# A minibinder on the surface of RlmB

The target was the 23S rRNA (guanosine(2251)-2'-O)-methyltransferase RlmB from the Cyanobacteriota/Melainabacteria group, possibly a single domain of it: MFRYRDLSELLELLKAKSEPPFFLLLDGIEDPHNLGAILRTAEAAGVHGVVIRKARQVPVTETVIKVSTGAANFVPIARVPNIAEAIRSLKKEMIKIVGVEIDGKRLYNEADYREAVALVIGSEGKGLSRLVKEQCDEVVRLPMKGKISSLNASVAAGIVLYEVLRQRGQGSP

The starting design was a 73-residue minibinder: MHFTLRDLEEAIAFYRRQIGRAESESDRERYRYDYRLLQRARAEYGDNMAALPLNAYYILRQYKADKAEDERR

Structure prediction before any mutation:
Amino acid sequence: MFRYRDLSELLELLKAKSEPPFFLLLDGIEDPHNLGAILRTAEAAGVHGVVIRKARQVPVTETVIKVSTGAANFVPIARVPNIAEAIRSLKKEMIKIVGVEIDGKRLYNEADYREAVALVIGSEGKGLSRLVKEQCDEVVRLPMKGKISSLNASVAAGIVLYEVLRQRGQGSP
Amino acid sequence: MHFTLRDLEEAIAFYRRQIGRAESESDRERYRYDYRLLQRARAEYGDNMAALPLNAYYILRQYKADKAEDERR
């Protein structure tokens, strides 16, 4: 049966892991199909914990669980009042915070994901909120060659999640 | 698992040594990252090991495995 975890509970679970911490933070994902797809991809990529915002964020409903093909039951999910507070908690744990945004100063594959990392994905329409973006240690972008200025949020998340998986499987960026 | 300040100081010394012995730049970068993070953890949490950051816990667990492998050489 699905249940939310506290962020502190997620942190405790990771003390036994033999891999660098790997978190995903979602700052305002409102479409249940995007959330379900993101959770499915996060489970497949070996994400250790997902953090979602309480307000203006779709909760993990039965629809989300179905779209995730049940992945929501396997990845620990915490629900927090706001993502900025979660970022501060993770920084106290010495976890690097990497935001994904169109104006990121580095390409997504140039950051080092072999370190303990939390990725932050913003809302479909607005991207990262200003406060959240300001708290990221770095902000990365996906390269865009066409006229469309953004990707679907679940697609963008999938690309970055699998870059983390790629680097950790090879031991280098 | 419970780590002491001595464990932390031993890990710092170990990774400093591994930086000098690393056979690839990738290994050297990993050891340098571990060394620097543990030094920061010692400076900030040396008086309160119970509050050690999660990433420092991960690296100390990694150190125990790395040390055991090094001793088998």
């Amino acid at each position: 049966m699905f249940r939310y975890r506290d962020l502190s509970e997620l942190l405790e679970l990771l003390k036994a892991k033999s891999e660098p911490p790997f978190f995903l933070l979602l700052d305002g994902i409102e479409d249940p199909h995007n959330l379900g797809a993101i959770l499915r991809t996060a489970e497949a990529a070996g994400v250790h914990g997902v953090v979602i915002r309480k307000a203006r964020q779709v909760p993990v409903t039965e629809t989300v669980i179905k779209v995730s093909t049940g992945a929501a039951n396997f990845v620990p999910i915490a629900r927090v009042p706001n993502i900025a507070e979660a970022i501060r908690s993770l920084k106290k744990e010495m976890i690097k915070i990497v935001g994904v945004e169109i104006d990121g100063k580095r390409l997504y594959n140039e950051a080092d994901y072999r370190e303990a990392v939390a990725l932050v994905i913003g809302s479909e329409g607005k991207g990262l909120s200003r406060l959240v973006k300001e708290q990221c240690d770095e902000v990365v972008r996906l390269p865009m060659k066409g006229k469309i200025s953004s990707l679907n949020a679940s697609v963008a998340a999938g690309i970055v999640l699998y870059e983390v998986l790629r680097q950790r499987g090879q031991g280098s960026p | 698992m419970h780590f002491t300040l001595r464990d932390l100081e031993e890990a710092i010394a170990f990774y400093r040594r591994q930086i000098g012995r690393a056979e690839s730049e990738s290994d050297r970068e990993r050891y340098r990252y571990d060394y620097r993070l543990l030094q920061r953890a010692r400076a900030e949490y040396g008086d309160n090991m119970a509050a050690l950051p999660l990433n420092a816990y991960y690296i100390l667990r990694q150190y125990k495995a790395d040390k055991a492998e090094d001793e088998r050489r």

The site joined the target's helix around L11–A16, the loop running on to P21, the K91–I95 segment and the R114–A116 loop. The binder faced it with helix 2, helix 3 and their connecting loop. Nothing was measured in a laboratory: every structure and every effect was a computed prediction. Each trial was compared with the parent, the best design up to that point.

## Around target M94 and the flanking loops

Trial 1 introduced E44M+L52F. Binder E44, in helix 2, only grazed target M94, as loop residue L52 did target E93. Predicted binding was much weaker, and the variant could not be placed reliably on the target. Such light contacts did not explain so large a loss.

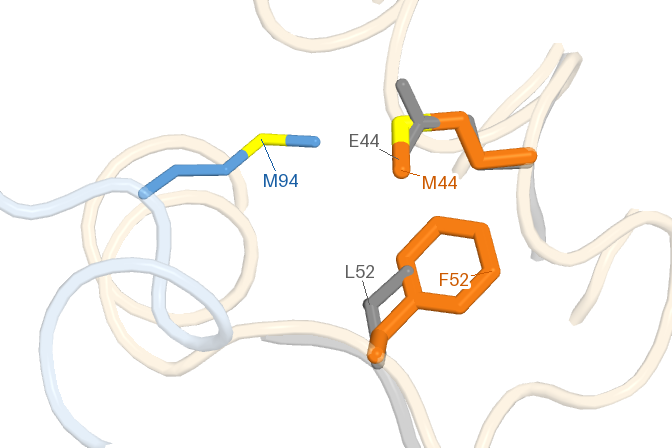
E44M+L52F near target M94, with old side chains in gray, new ones in orange and target residues in blue. Here and below, any dashes link polar atoms that lie close in one sampled model; only those that persist from model to model count as bonds in the text.

Trial 2 altered helix 3 with Y58G+R61I. Binder Y58 lay across target S18–P21, while R61 rested against target A16 and hydrogen-bonded to its backbone. The variant came out far behind in the prediction, without a dependable binding mode. Glycine offers no ring to cover prolines and favors helices poorly, and isoleucine has no side-chain hydrogen-bond donor, so either could have been responsible.

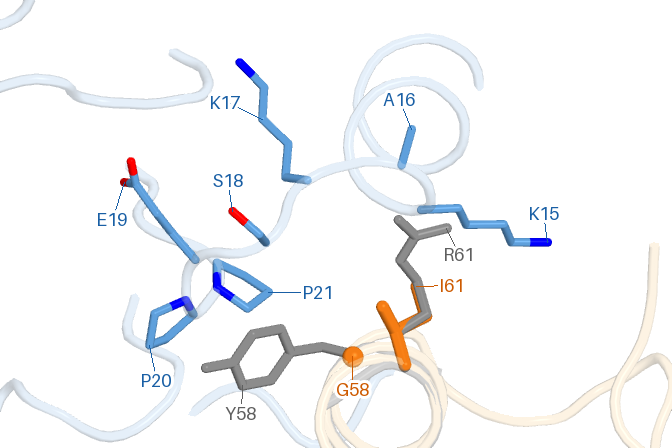
Y58G+R61I laid onto the parent's pose beside target K15–P21.

Trial 3 combined Y33H+L52P. Binder Y33, in helix 2, leaned on target E115, and L52 brushed E93. Predicted binding was reduced. H33 kept its contact and added a hydrogen bond to E115, P52 still brushed E93, and binder Y45 gained a bond to the target's K92 backbone. The smaller ring or a stiffened loop may have cost more than these bonds returned.

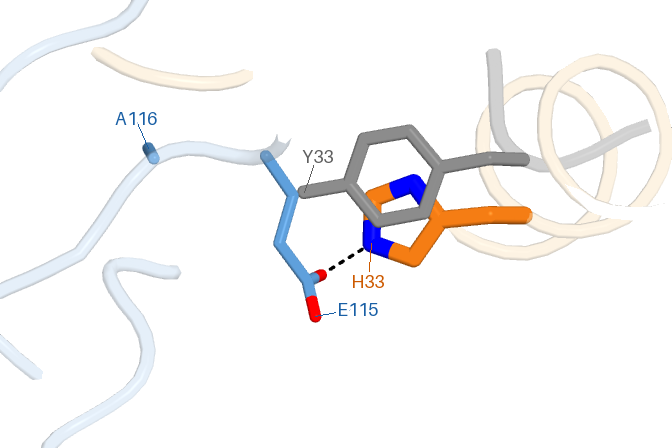
Y33H beside target E115 and A116.

Trial 4 placed S26F+A41L in helix 2. Binder S26 hydrogen-bonded to target R114, and A41 lay at the fringe of M94. The pair was predicted to impair binding severely, leaving the complex uncertain. Phenylalanine cannot replace a hydroxyl's hydrogen bond, and either larger side chain might have crowded the interface.

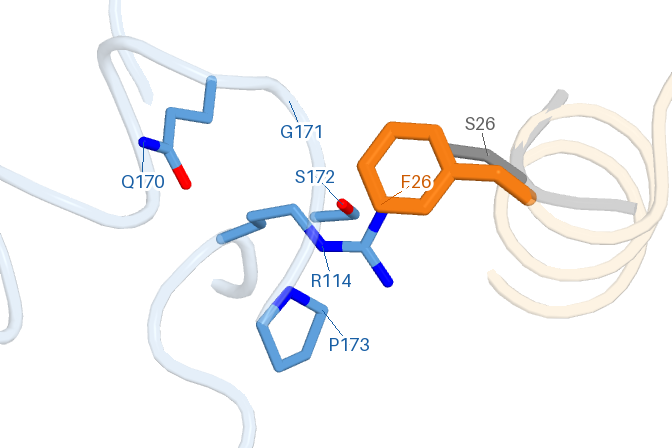
S26F laid onto the parent's pose near target R114 and Q170–P173.

Trial 5 tested L37A+Y58W. Binder L37, in helix 2, sat against target M94, and Y58 covered S18–P21. Predicted binding fell sharply, and no trustworthy arrangement emerged. Alanine may have been too short to reach the methionine, or tryptophan too bulky for the loop.

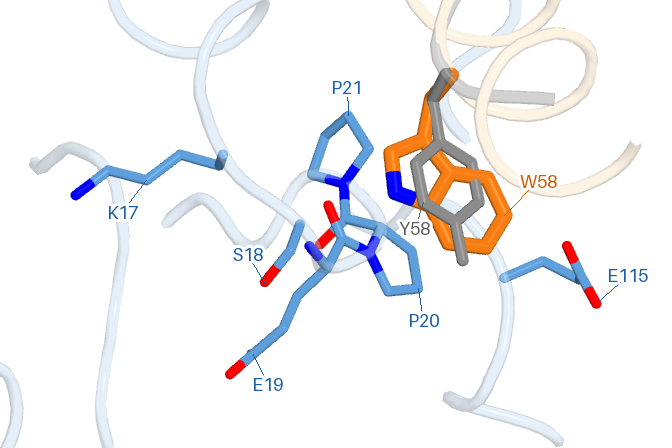
Y58W laid onto the parent's pose near target K17–P21 and E115.

## Helix 2 and the binder's N-terminus

Trial 6 made R30Q+L37I in helix 2. Binder R30 had no persistent partner on the target, while L37 contacted M94. Predicted binding was greatly improved, and this design became the parent. Q30 lightly met target R114, and I37 stayed against M94. Binder S26 gained a backbone hydrogen bond with R114, and Y33 bonded to the target's A116 backbone. Isoleucine's branched shape may have seated the helix better, or removing a positive charge near R114 may have helped. This trial could not separate the two.

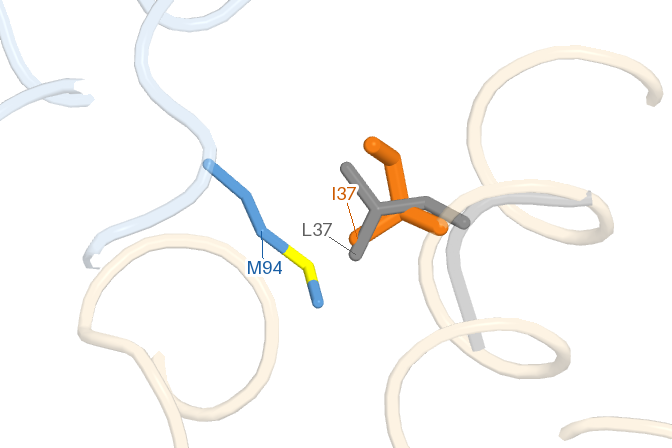
L37I against target M94.

Trial 7 introduced M1Q+Y31F, at the binder's N-terminus and in helix 2. Neither original residue made lasting contact with the target. Predicted binding was essentially unchanged, and the parent was retained. The new residues also stayed clear of the target, which probably explained the tolerance. The backbone bond between S26 and R114 disappeared without evident cost.

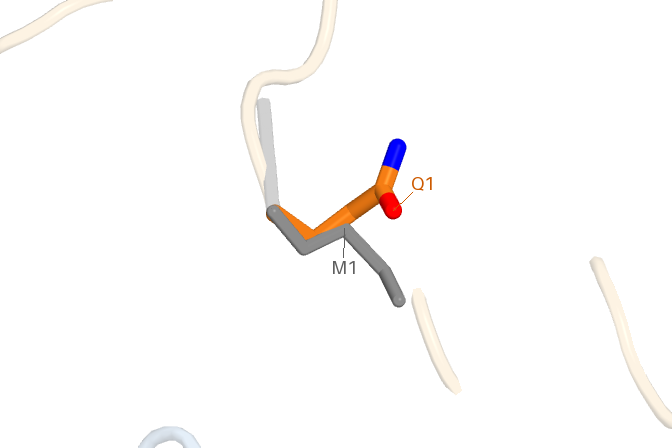
M1Q, with no target residue close enough to be drawn.

## Helix 3 along target K15, A16 and E93

Trial 8 put Y57K+R61K into helix 3. Binder Y57 rested on target K15, and R61 on A16. Predicted binding was much weaker, with no reliable placement of the binder. K57 exchanged an aromatic surface for a positive charge beside a target lysine, but without a credible structure the cause remained open.

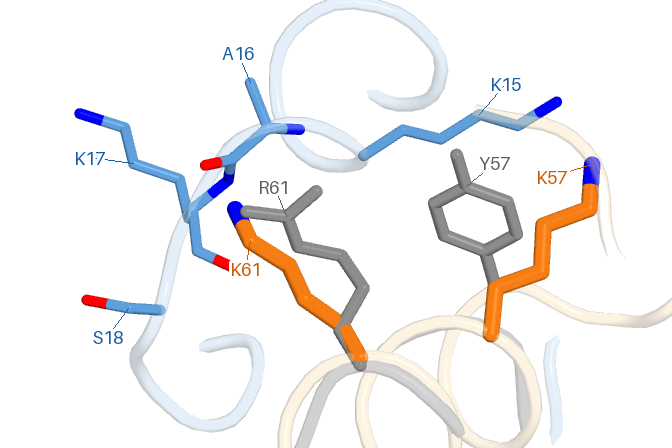
Y57K+R61K laid onto the parent's pose beside target K15–S18.

Trial 9 paired Q30R+Y57I. Binder Q30 skimmed target R114, and Y57 contacted K15. The variant came out level with the parent in the prediction and was not kept. R30 skimmed R114 too, and I57 lay against K15, suggesting that an aliphatic side chain could cover the lysine's hydrocarbon stem. The tolerance of R30 also pointed to L37I as the main source of the earlier gain, although Y57I complicated that comparison.

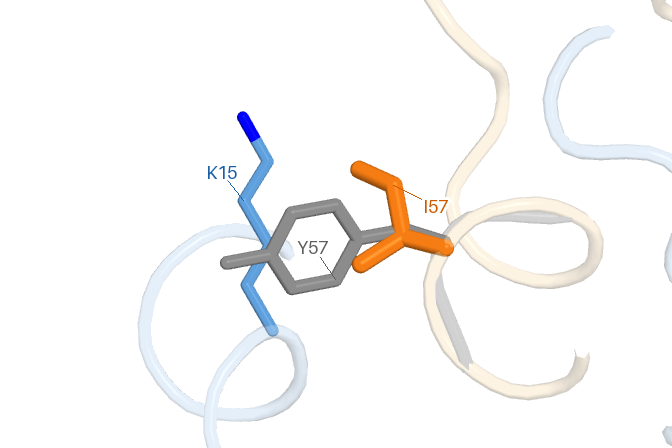
Y57I beside target K15.

Trial 10 tested N55S+R61E. Binder N55, in helix 3, hydrogen-bonded to the backbones of target E93 and M94 and nestled against M94 and A116. R61 touched A16. Predicted binding was greatly reduced. S55 retained backbone bonds and added another to E93 but no longer reached A116, while E61 lost hold of the target. Serine may have underfilled its space, and glutamate would be poorly suited to the exposed carbonyl oxygens at the end of the target's helix.

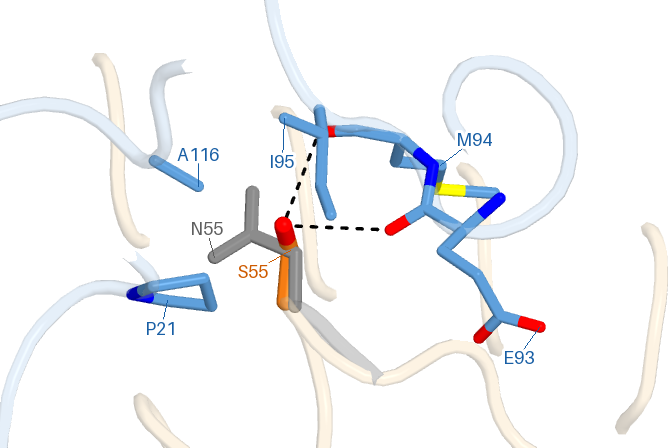
N55S among target P21, E93, M94, I95 and A116.

Trial 11 combined Q30R+Y57R, again replacing the binder's light contact with R114 and its ring against K15. Predicted binding was about the same, so the parent stood. R30 remained at the edge of R114, and R57 brought a positive charge close to K15. That this was tolerated argued against simple charge repulsion as the whole explanation for trial 8.

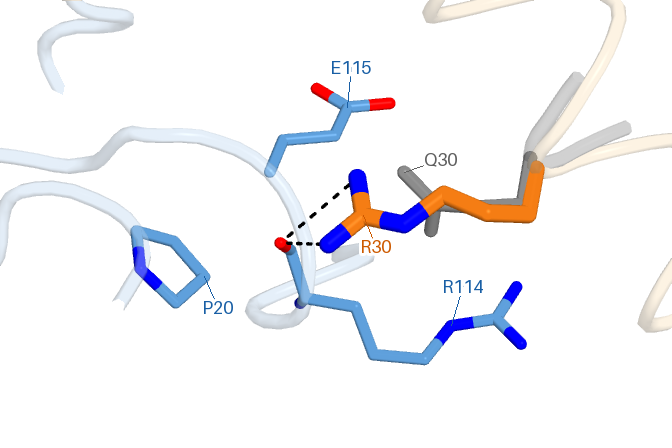
Q30R near target P20, R114 and E115.

## The R114–A116 loop and its neighbors

Trial 12 made Y33M+R61S. Binder Y33 leaned on target E115 and bonded to the A116 backbone, while R61 met A16. The variant came out behind in the prediction. M33 only grazed target D112 and E115, S61 made no sustained contact, and the S26–R114 backbone bond was lost. Methionine lacks tyrosine's flat ring and hydroxyl, and serine was probably too short to reach the target, so both may have contributed.

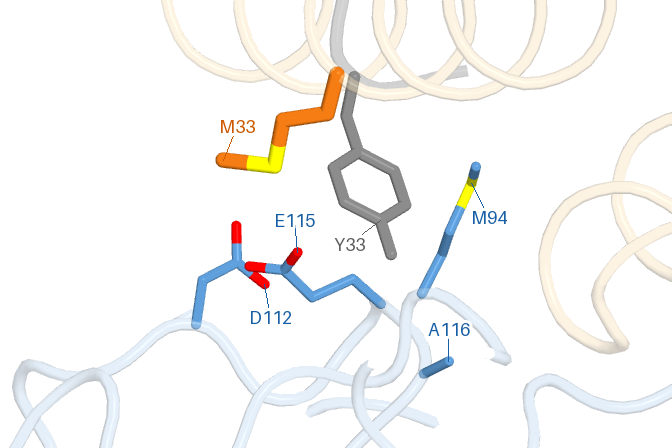
Y33M near target M94, D112, E115 and A116.

Trial 13 introduced Q30I+I37M. Binder Q30 brushed target R114, and I37 pressed against M94. Predicted binding was weaker. I30 made fuller contact with R114, but M37 retained only a glancing one with M94. A flexible, unbranched methionine may have fitted that patch less snugly than isoleucine, although an effect of I30 could not be excluded.

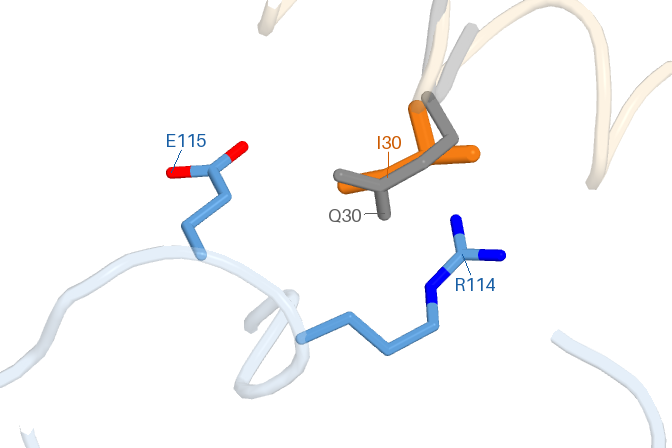
Q30I beside target R114 and E115.

## The start of helix 3 and the proline loop

Trial 14 tested L54M+Y58D. Binder L54 sat among target L11, L14, K15, P21 and E93, with a backbone hydrogen bond to E93. Y58 covered S18–P21. The substitutions were predicted to impair binding heavily, and the binder's position became uncertain. Methionine might have fitted the leucine's hollow poorly, while aspartate would put a short, charged group beside the prolines and acidic E19.

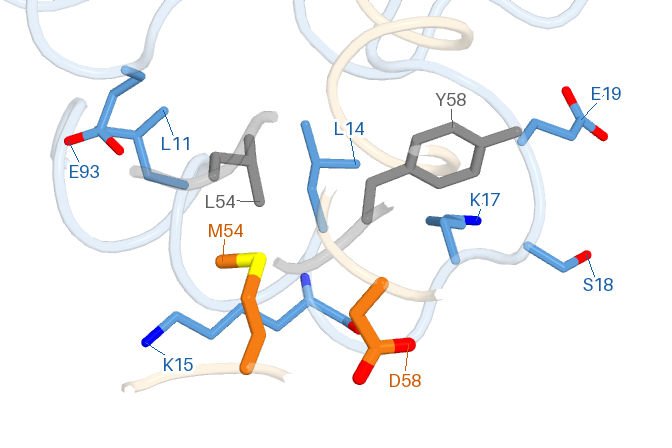
L54M+Y58D laid onto the parent's pose near target L11, L14, K15, K17–E19 and E93.

Trial 15 paired L52Y+Y58D, changing the binder's marginal contact with E93 and its ring over S18–P21. Predicted binding was again far weaker, with no convincing complex. Y58D was common to this trial and the previous one, making it the likelier cause, though it was never tested alone.

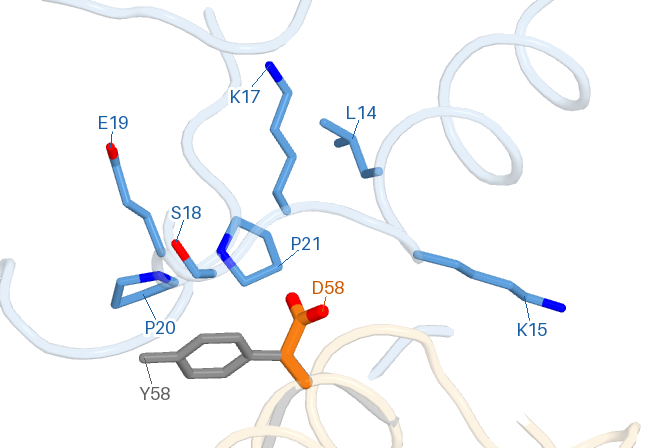
Y58D laid onto the parent's pose near target L14, K15 and K17–P21.

## Target E115, M94 and the K15–K17 backbone

Trial 16 introduced D34R+R61K. Binder D34, in helix 2, had no regular target contact, and R61 rested against A16. Predicted binding was stronger, and the variant became the parent. R34 lay against target E115 and formed a salt bridge with it, while K61 hydrogen-bonded to the backbones of target K15 and K17. Binder Q30 now touched and hydrogen-bonded to E115, although Y33 lost its bond to A116.

Replacing an acid with a base near E115 plausibly helped, as could a lysine amine directed at backbone carbonyls, but neither substitution was isolated. R61K had also appeared in trial 8, so its effect may have depended on the accompanying change.

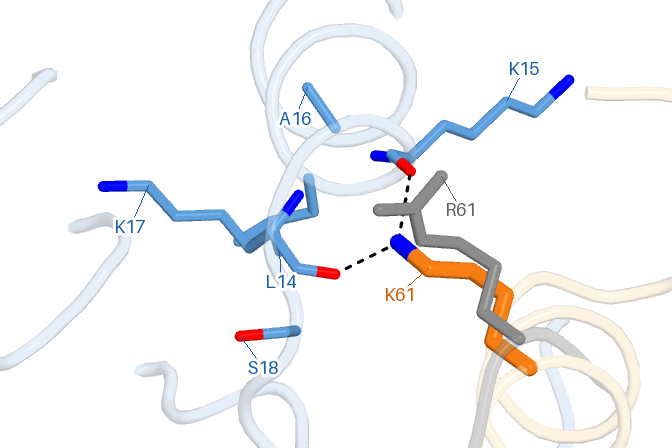
R61K beside target L14–S18.

Trial 17 tested Q30N+I37A. Binder Q30 now lay against target R114 and E115, hydrogen-bonding to the latter, and I37 contacted M94. The variant came out far behind in the prediction. N30 kept the R114 contact and the hydrogen bond but no longer nestled against E115, and A37 scarcely reached M94. Together with trials 5 and 13, this suggested that position 37 needed a substantial, branched side chain.

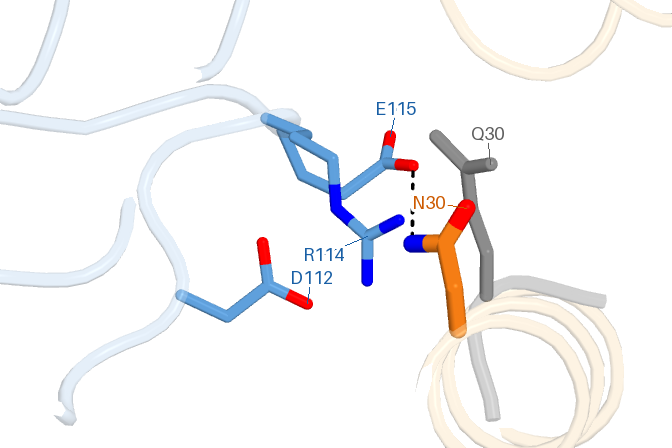
Q30N near target D112, R114 and E115.

## The assembled interface

The best design overall came from trial 16 and carried R30Q+D34R+L37I+R61K. Its interface was confidently modelled, and its predicted binding was far stronger than that of the starting design.

Its sequence was: MHFTLRDLEEAIAFYRRQIGRAESESDREQYRYRYRILQRARAEYGDNMAALPLNAYYILKQYKADKAEDERR

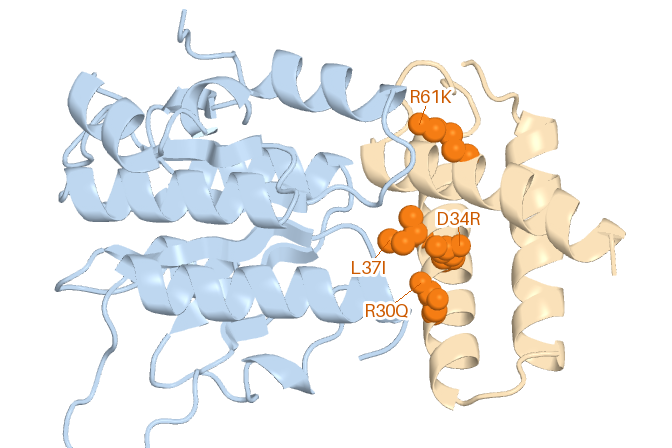
The whole final complex, with the target in pale blue, the binder in pale orange and side chains that differ from the start as orange spheres.

Because substitutions came in pairs, the preferences at individual positions remained inferences. The predictions favored a nonpolar center, with binder I37 against target M94, L54 among L11, L14 and P21, and Y58 over E19–P21. N55 tied this center to the E93–M94 backbone.

Around it, they favored polar side chains able to reach their partners: serine at 26 for target R114, tyrosine at 33 and arginine at 34 for E115, and lysine at 61 for the K15 and K17 backbone. Glutamine at 30 also engaged E115, although arginine had been tolerated there earlier. Position 57 accepted tyrosine, isoleucine or arginine beside K15.

The changes to avoid, as far as the predictions showed, were replacing Y58 or Y33, putting alanine or methionine at 37, and giving up the long basic side chain at 61. Added bulk at 26 or 41, changes at 52, 54 or 55, and lysine at 57 also appeared only in designs with weaker predicted binding.